# Nanobody design against a bacterial head-tail adaptor protein

Target, a bacterial head-tail adaptor protein (possibly a single domain of it): MKAKFEEFNDGIADVCNVNGEDRLERVKTGLRFGNENVGITRHYAAQAADTRVDRVIHILRQQDIKPHQVVVIEGEQYDIDKADHIKDTLPPITKLSLIKFEKHKERDFA

Starting nanobody, numbered sequentially rather than by an antibody scheme: QVQLQESGGGLVQAGGSLRLSCAASGNISGLDVMGWYRQAPGKEREFVAAILRSGETDYADSVKGRFTISRDNAKNTVYLQMNSLKPEDTAVYYCASGREGYWGQGTQVTVSS

Backbone model:
Amino acid sequence: MKAKFEEFNDGIADVCNVNGEDRLERVKTGLRFGNENVGITRHYAAQAADTRVDRVIHILRQQDIKPHQVVVIEGEQYDIDKADHIKDTLPPITKLSLIKFEKHKERDFA
Amino acid sequence: QVQLQESGGGLVQAGGSLRLSCAASGNISGLDVMGWYRQAPGKEREFVAAILRSGETDYADSVKGRFTISRDNAKNTVYLQMNSLKPEDTAVYYCASGREGYWGQGTQVTVSS
């Protein structure tokens, strides 16, 4: 068996729900993440004009994370475009495709 | 070059408990994830549990609530506390870590009914 283990050394992310008053409530905090290569994906998204994925990260598997929860990294807010739960990695991971909110669209915390 | 050494396996009756240990040595700076996998005869190796240096954990559904992974970062050792053992938990348990995919030699756990 020769498989590369994933690493989670690129930063810390929080996951938030958007509540009924359009405010963020943290539901997961302090999740370590690793960066994924987003360069080619970002290029194609810009050409499509409909969707732009600004970053892709992986975290230790969190099967309850859903699209359109909000990820906070270093104070920046990101929409979760897609959450892919991958079991055949070492260890299992969740990949999060993230779209950065513009400042005027960012939410206050509850 | 990382060496992983498991210990704590053995024979135990169903409903019993065992605690596995995995000590890491060698060039261990930069190790983040450590985990346990198991392989029963004739089956594929399967994920059991993982723990990050931060203390974050994940478990296979089949062991959640019964098994607890922990680590002592000062000793570079990870533990697997296995409670309420069932015959289907019988397997060779492997410790694993590192970006290069370091594995221990395995420790046998046998749960008799």
């Amino acid at each position: 068996m020769k498989a590369k283990f994933e690493e989670f050394n690129d930063g810390i992310a929080d996951v938030c729900n958007v509540n009924g008053e359009d405010r963020l409530e943290r539901v997961k905090t302090g999740l370590r993440f690793g960066n994924e290569n987003v360069g080619i994906t970002r290029h194609y998204a810009a050409q499509a004009a409909d969707t732009r994925v600004d970053r892709v990260i992986h975290i230790l598997r969190q099967q309850d994370i859903k699209p359109h929860q909000v990820v906070v990294i270093e104070g920046e807010q990101y929409d979760i475009d897609k959450a892919d739960h991958i079991k055949d990695t070492l260890p299992p991971i969740t990949k999060l495709s993230l779209i950065k909110f513009e400042k005027h669209k960012e939410r206050d915390f509850a | 070059q990382v060496q992983l050494q498991e210990s704590g396996g053995g024979l135990v009756q169903a409903g019993g408990s065992l605690r596995l240990s995995c000590a890491a040595s060698g060039n261990i700076s930069g190790l983040d994830v450590m985990g346990w996998y198991r392989q029963a005869p004739g089956k594929e190796r399967e994920f059991v549990a993982a723990i990050l240096r931060s203390g974050e954990t994940d478990y296979a559904d089949s062991v959640k609530g019964r098994f607890t992974i922990s680590r002592d970062n000062a000793k570079n050792t990870v533990y697997l506390q296995m409670n309420s053992l069932k015959p289907e938990d019988t397997a060779v348990y492997y410790c694993a870590s590192g970006r290069e995919g370091y594995w221990g030699q395995g420790t046998q756990v046998t749960v008799s009914s």

All structures and binding outcomes here were computed, and none was measured.

## The CDR loops and the target's Phe8, Asn9 and Arg61

The first candidate carried G30K in CDR1, where the binder's Gly30 only grazed the target's Asn9. Predicted binding was about the same, and the starting sequence remained the best design so far. The lysine found no lasting partner, probably because it pointed into solvent.

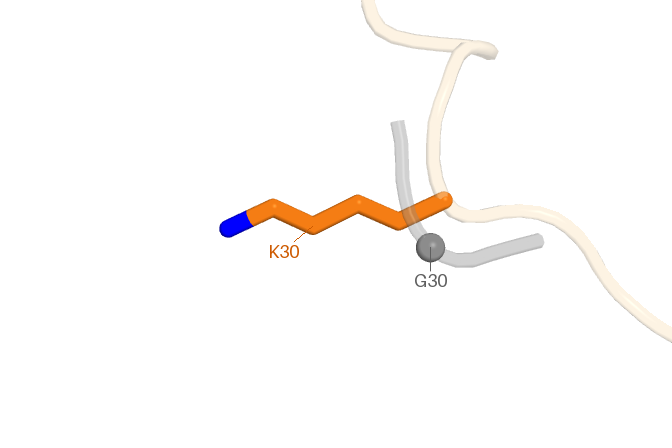
G30K, with no target residue near enough to draw; in the close-ups the old side chain is gray, the new one orange and target residues blue. Throughout, dashed lines are the polar contacts of just the one model drawn; a bond that most other predictions lack is treated as absent in the text.

The next candidate combined L52W, E56R, S97N and G101T. In CDR2, Leu52 lay against the target's Phe8, Arg32 and Leu60, while Glu56 touched the target's Leu31 and hydrogen bonded to its Arg32 backbone. In CDR3, Ser97 and Gly101 brushed the target's Phe5, and Gly101 also its Ala3. The set was predicted to weaken binding greatly and was dropped. The model could not place this binder reliably. A bulky tryptophan or a positive charge near the target's Arg32 could have been responsible, but this candidate could not separate the mutations.

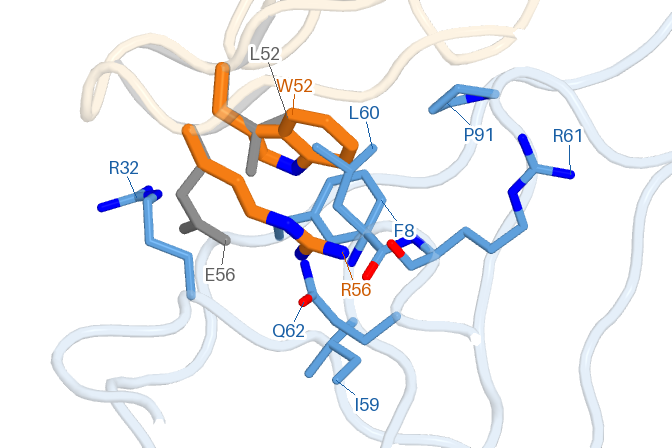
L52W and E56R laid onto the earlier design's pose, with target residues including Phe8, Arg32, Leu60 and Arg61.

D58Y replaced a CDR2 aspartate that rested on the target's Leu60 and Arg61 and formed a salt bridge with that arginine. By the model, this candidate was far less likely to bind, and Asp58 stayed. No dependable pose emerged. Tyrosine is neutral and much larger than aspartate, so it probably gave up the charge pairing and crowded the site too.

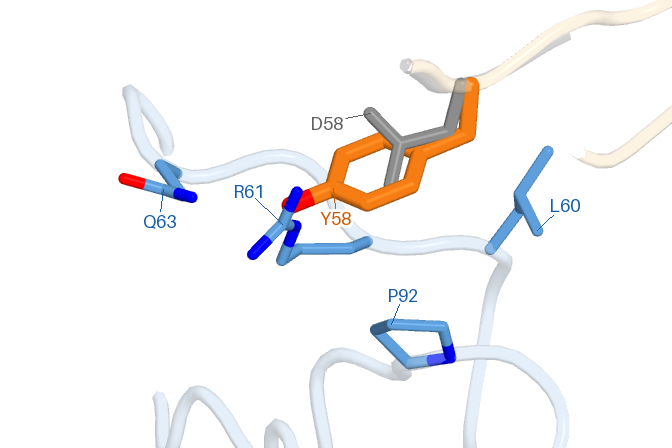
D58Y laid onto the earlier design's pose, with the target's Leu60, Arg61, Gln63 and Pro92.

Y59D altered the neighboring binder residue, whose backbone hydrogen bonded to the target's Arg61. The modelled interaction held roughly steady, and the mutation was not adopted. Asp59 made the same bond, which suggested that the main chain mattered here more than the side chain.

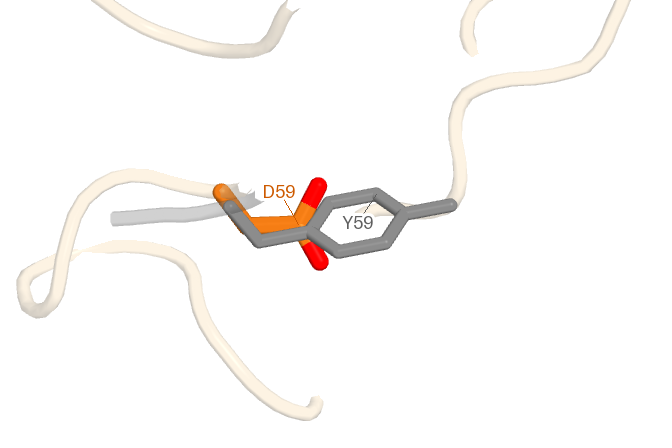
Y59D, with no target residue close enough to be drawn.

V33R, T57F, S97M and G98Y were then tried together. The binder's Val33 sat against the target's Phe5 and Pro91, Thr57 lightly touched its Leu60, and Ser97 and Gly98 skimmed its Phe5. The combination was predicted to impair binding severely and was discarded. The complex had no trustworthy arrangement. Every replacement added bulk, and Arg33 brought a charge to a nonpolar patch, so overfilling was plausible, though no single mutation could be blamed.

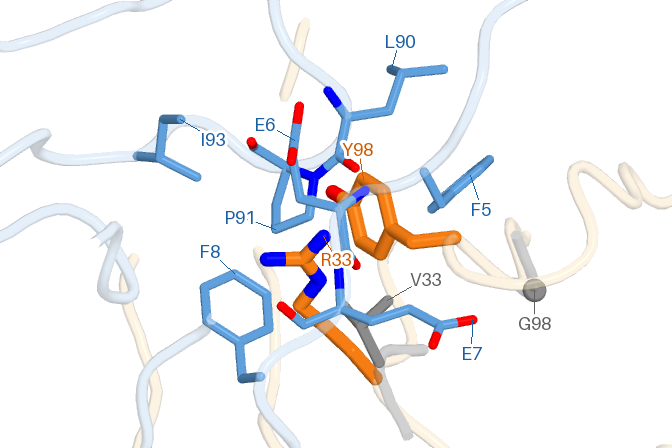
V33R and G98Y laid onto the earlier design's pose, with target residues including Phe5, Glu7, Phe8 and Pro91.

## CDR1 beside the target's Phe8 and Asn9

D32P changed the binder's Asp32, which hydrogen bonded to the backbone of the target's Phe8, leaned on its Asn9 and formed a salt bridge with its Arg32. The modelled interaction got much weaker, so the aspartate was retained. The binder no longer settled into a convincing pose. Proline has neither a polar side chain nor a backbone NH, and its ring may also have distorted the loop.

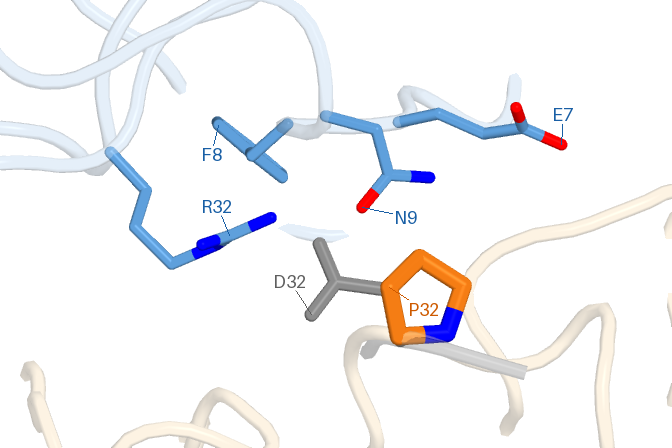
D32P, with the target's Glu7, Phe8, Asn9 and Arg32.

D32L substituted leucine for the same aspartate, with its polar links to the target's Phe8 and Arg32. This too was predicted to weaken binding greatly and was set aside. Again the pose was uncertain. Leucine branches like aspartate and leaves the backbone flexible, so the likelier problem was a side chain unable to hydrogen bond.

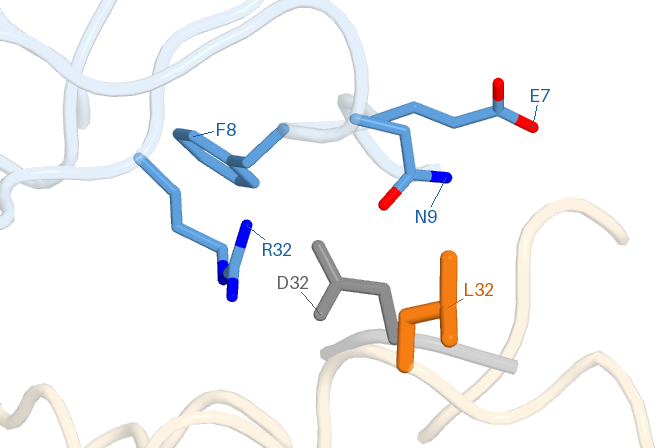
D32L, with the target's Glu7, Phe8, Asn9 and Arg32.

G30R returned to the binder's glycine at the fringe of the target's Asn9. The candidate was about as likely to bind as before, by the model, and the starting sequence was still the best design so far. Like lysine, arginine made no persistent contact, as would suit an exposed position.

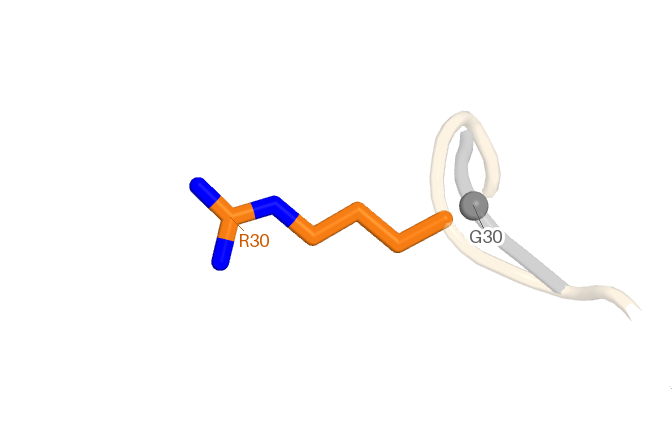
G30R, with no target residue close enough to be drawn.

## Around the target's Arg32 and Glu7

S54D changed a CDR2 serine that lay against the target's Arg32. It was predicted to strengthen binding, and this candidate became the best design so far. Asp54 touched the same arginine, with no salt bridge evident at this stage. A short acidic side chain near a positive one probably improved the local electrostatics without needing much room.

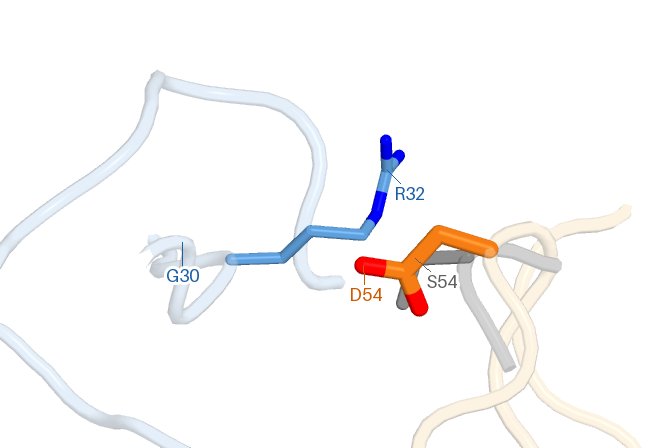
S54D, with the target's Gly30 and Arg32.

On that background, R99Y replaced a CDR3 arginine that rested on the target's Glu7 and had formed a salt bridge with it in the starting design. The modelled interaction got weaker, and Arg99 was kept. The tyrosine made only glancing contact with the target's Phe5 and Glu7. Losing a close, oppositely charged neighbor for the glutamate was the likely cost.

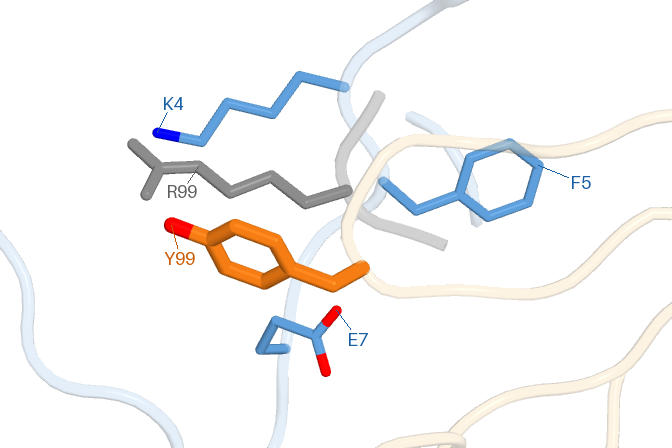
R99Y, with the target's Lys4, Phe5 and Glu7.

D54E lengthened the binder's new aspartate, which touched the target's Arg32, by one methylene. It was predicted to impair binding sharply, so Asp54 stayed. Glu54 kept the contact and even formed a salt bridge with that arginine. However, the binder's Glu56 lost its hydrogen bond to the target's Arg32 backbone and bonded to the target's Gln62 instead. The longer side chain may have shifted CDR2, costing more than the salt bridge returned.

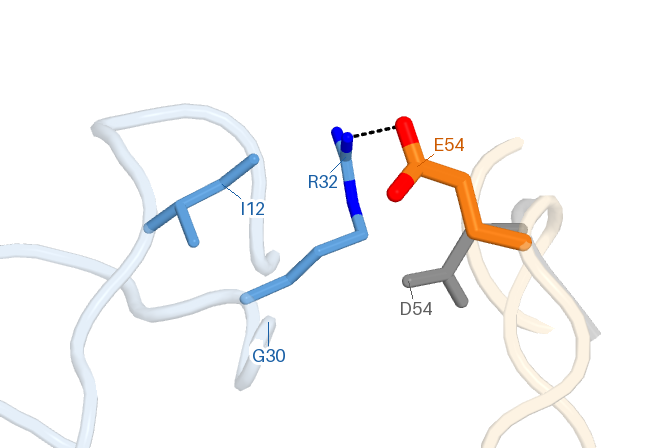
D54E, with the target's Ile12, Gly30 and Arg32.

## CDR2 at the target's Phe8, Arg32 and Leu60

L52Y put an aromatic ring in place of the binder's leucine nestled among the target's Phe8, Arg32 and Leu60. The model made this candidate far less likely to bind, and it was rejected. No reliable complex was predicted, perhaps because the rigid ring and its hydroxyl did not fit the space.

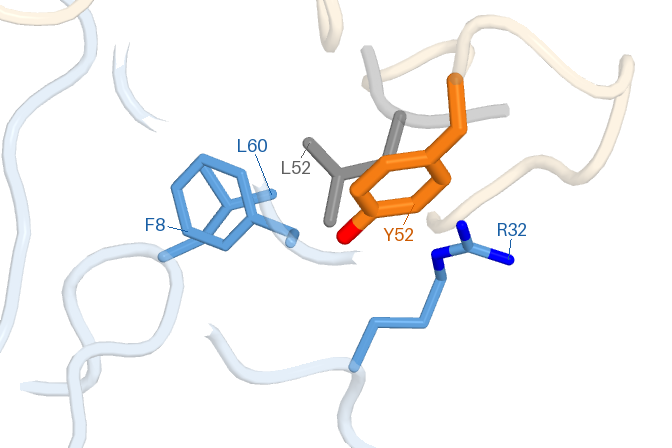
L52Y, with the target's Phe8, Arg32 and Leu60.

L52W, now alone, replaced the same leucine between those target side chains. Predicted binding again weakened greatly, and Leu52 stayed. The binder could not be positioned with any certainty, probably for lack of room. Tryptophan here may therefore have been enough to explain the earlier combination that contained it, although its companions there remained untested individually.

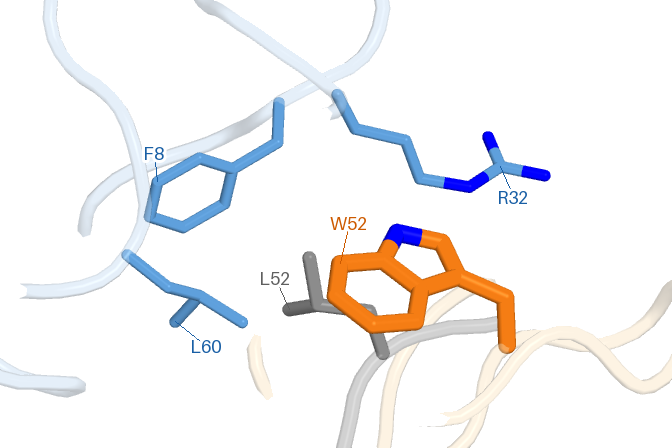
L52W, with the target's Phe8, Arg32 and Leu60.

L52V instead shortened the leucine that spanned the target's Phe8, Arg32 and Leu60. The modelled interaction became much weaker, and the mutation was dropped. This pose was also unresolved. Valine is nonpolar but branches nearer the backbone, and probably could not reach across the pocket. With larger and smaller residues both faring badly, the site appeared to select for leucine's size and shape.

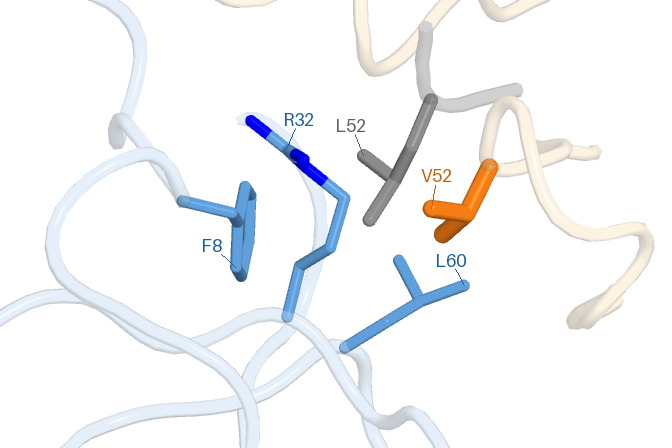
L52V, with the target's Phe8, Arg32 and Leu60.

R53I changed a CDR2 arginine that had no consistent contact with the target. It was predicted to improve binding and joined S54D in the best design so far. Ile53 lay against the target's Arg32, and the binder's framework Arg45 regained a contact with the target's Met1. Isoleucine may have covered the nonpolar stem of the target's arginine while removing a like charge from its vicinity.

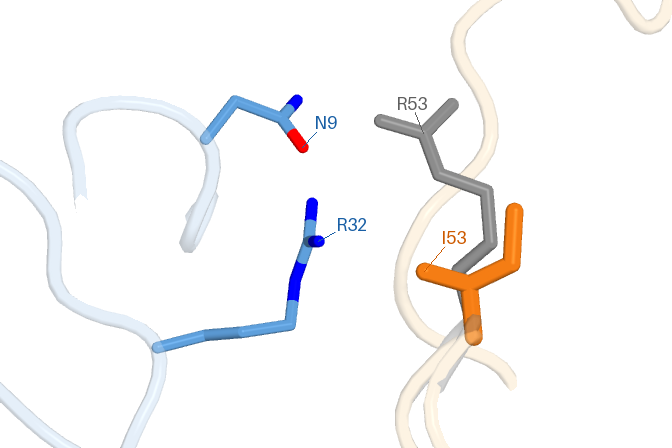
R53I, with the target's Asn9 and Arg32.

## The edges at the target's Arg61 and Asn9

Y59I revisited the binder's tyrosine whose backbone bonded to the target's Arg61. Predicted binding was essentially unchanged, so the mutation was not carried forward. Ile59 preserved the bond, again suggesting that the side chain mattered little. The binder's framework Asp61 gained a salt bridge with the target's Arg61, without an evident overall benefit.

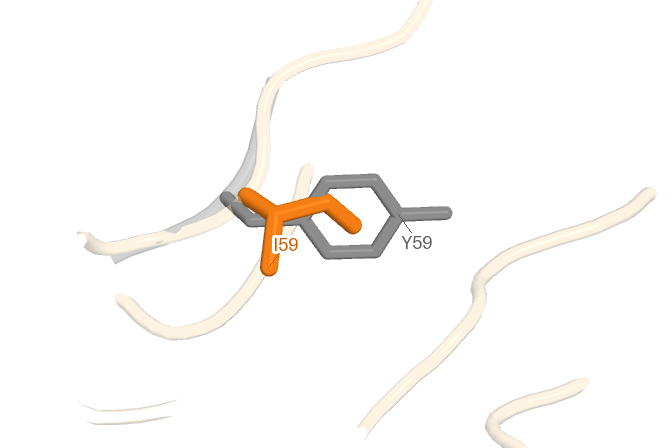
Y59I, with no target residue close enough to be drawn.

D58Y was retried, now alongside Ile53 and Asp54, removing the binder's aspartate that touched the target's Leu60 and paired with its Arg61. Once more it was predicted to weaken binding greatly, and Asp58 was kept. The model found no credible pose. The gains elsewhere in CDR2 apparently could not offset the lost charge or added bulk.

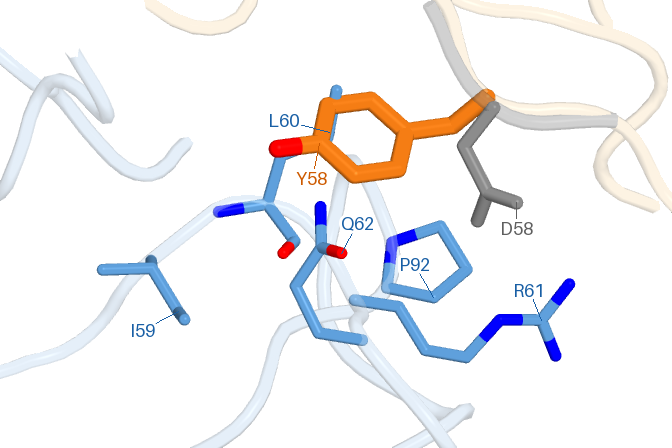
D58Y laid onto the earlier design's pose, with target residues including Leu60, Arg61, Gln62 and Pro92.

Another candidate combined G30K, D32N, I53R and Y59I. Beforehand, the binder's Gly30 had no steady partner, and its Asp32 touched the target's Phe8 and Asn9, hydrogen bonding to the former's backbone and to the latter. Ile53 rested on the target's Arg32, and the Tyr59 backbone bonded to its Arg61. The modelled interaction got stronger, making this the best design so far.

The backbone of the binder's Lys30 now hydrogen bonded to the target's Asn9. Asn32 kept the bond to the target's Phe8 backbone, and the backbones of Asn32 and Val33 both bonded to the target's Glu7. Val33 also touched that glutamate, and framework Phe47 reached the target's Pro91. Ile59 kept its backbone bond, while the restored Arg53 had no stable contact. Binder residues Arg45, Asp54 and Asp58 lost close packing against the target's Met1, Arg32 and Leu60, respectively. CDR1 may have seated better along the target's loop, with neutral asparagine more comfortable than aspartate near Glu7, but the gain could not be assigned to any one mutation.

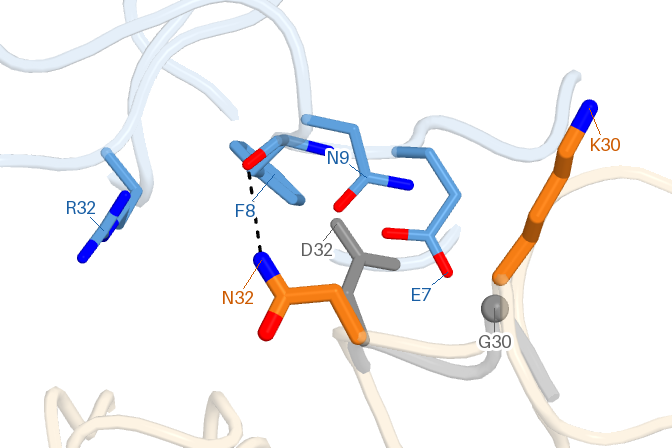
D32N and G30K, with the target's Glu7, Phe8, Asn9 and Arg32.

## The whole interface

That candidate was the best overall. It differed from the start by G30K, D32N, S54D and Y59I, had a confidently modelled interface, and was predicted to bind far more strongly.

Final nanobody: QVQLQESGGGLVQAGGSLRLSCAASGNISKLNVMGWYRQAPGKEREFVAAILRDGETDIADSVKGRFTISRDNAKNTVYLQMNSLKPEDTAVYYCASGREGYWGQGTQVTVSS

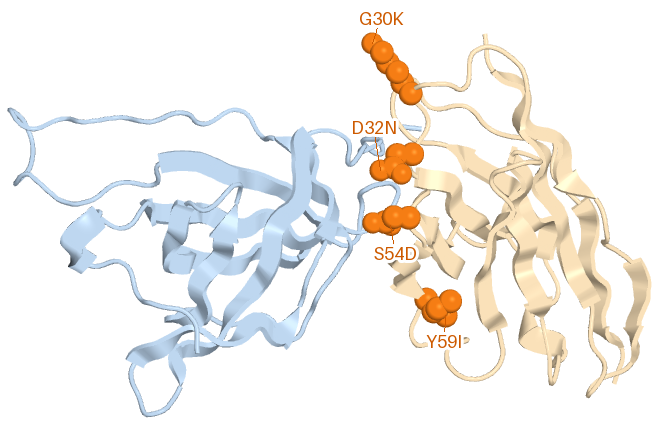
The whole final complex, with the target pale blue, the binder pale orange and side chains that differ from the start as orange spheres.

## What the target wants from a binder

The predictions favored leucine at binder position 52, fitted among the target's Phe8, Arg32 and Leu60. Valine, tyrosine and tryptophan were all strongly disfavored. A further nonpolar surface, the target's Phe5, Phe8, Leu90, Pro91 and Pro92, was covered by the binder's Val33, Tyr37, Phe47, Ala50, Ala96 and Trp103, though none of these was tested alone.

The target's arginines favored acidic partners. In the final model, the binder's Asp54 formed a salt bridge with the target's Arg32, Glu56 bonded to that residue's backbone, and the binder's Asp58 and Asp61 paired with the target's Arg61. The predictions argued against glutamate at binder position 54 and tyrosine at 58.

Along the target's Glu7 to Asn9, the model favored a small hydrogen-bonding residue at binder position 32, aspartate or asparagine, over proline or leucine. It also preferred arginine to tyrosine at binder position 99, although that contact was absent from the final interface. Binder positions 30 and 59 bonded through their backbones and tolerated varied side chains, and isoleucine at 53 helped in one background but proved dispensable. Overall, the predictions favored compact polar partners around a closely fitted nonpolar center, with no added bulk where the surfaces already met.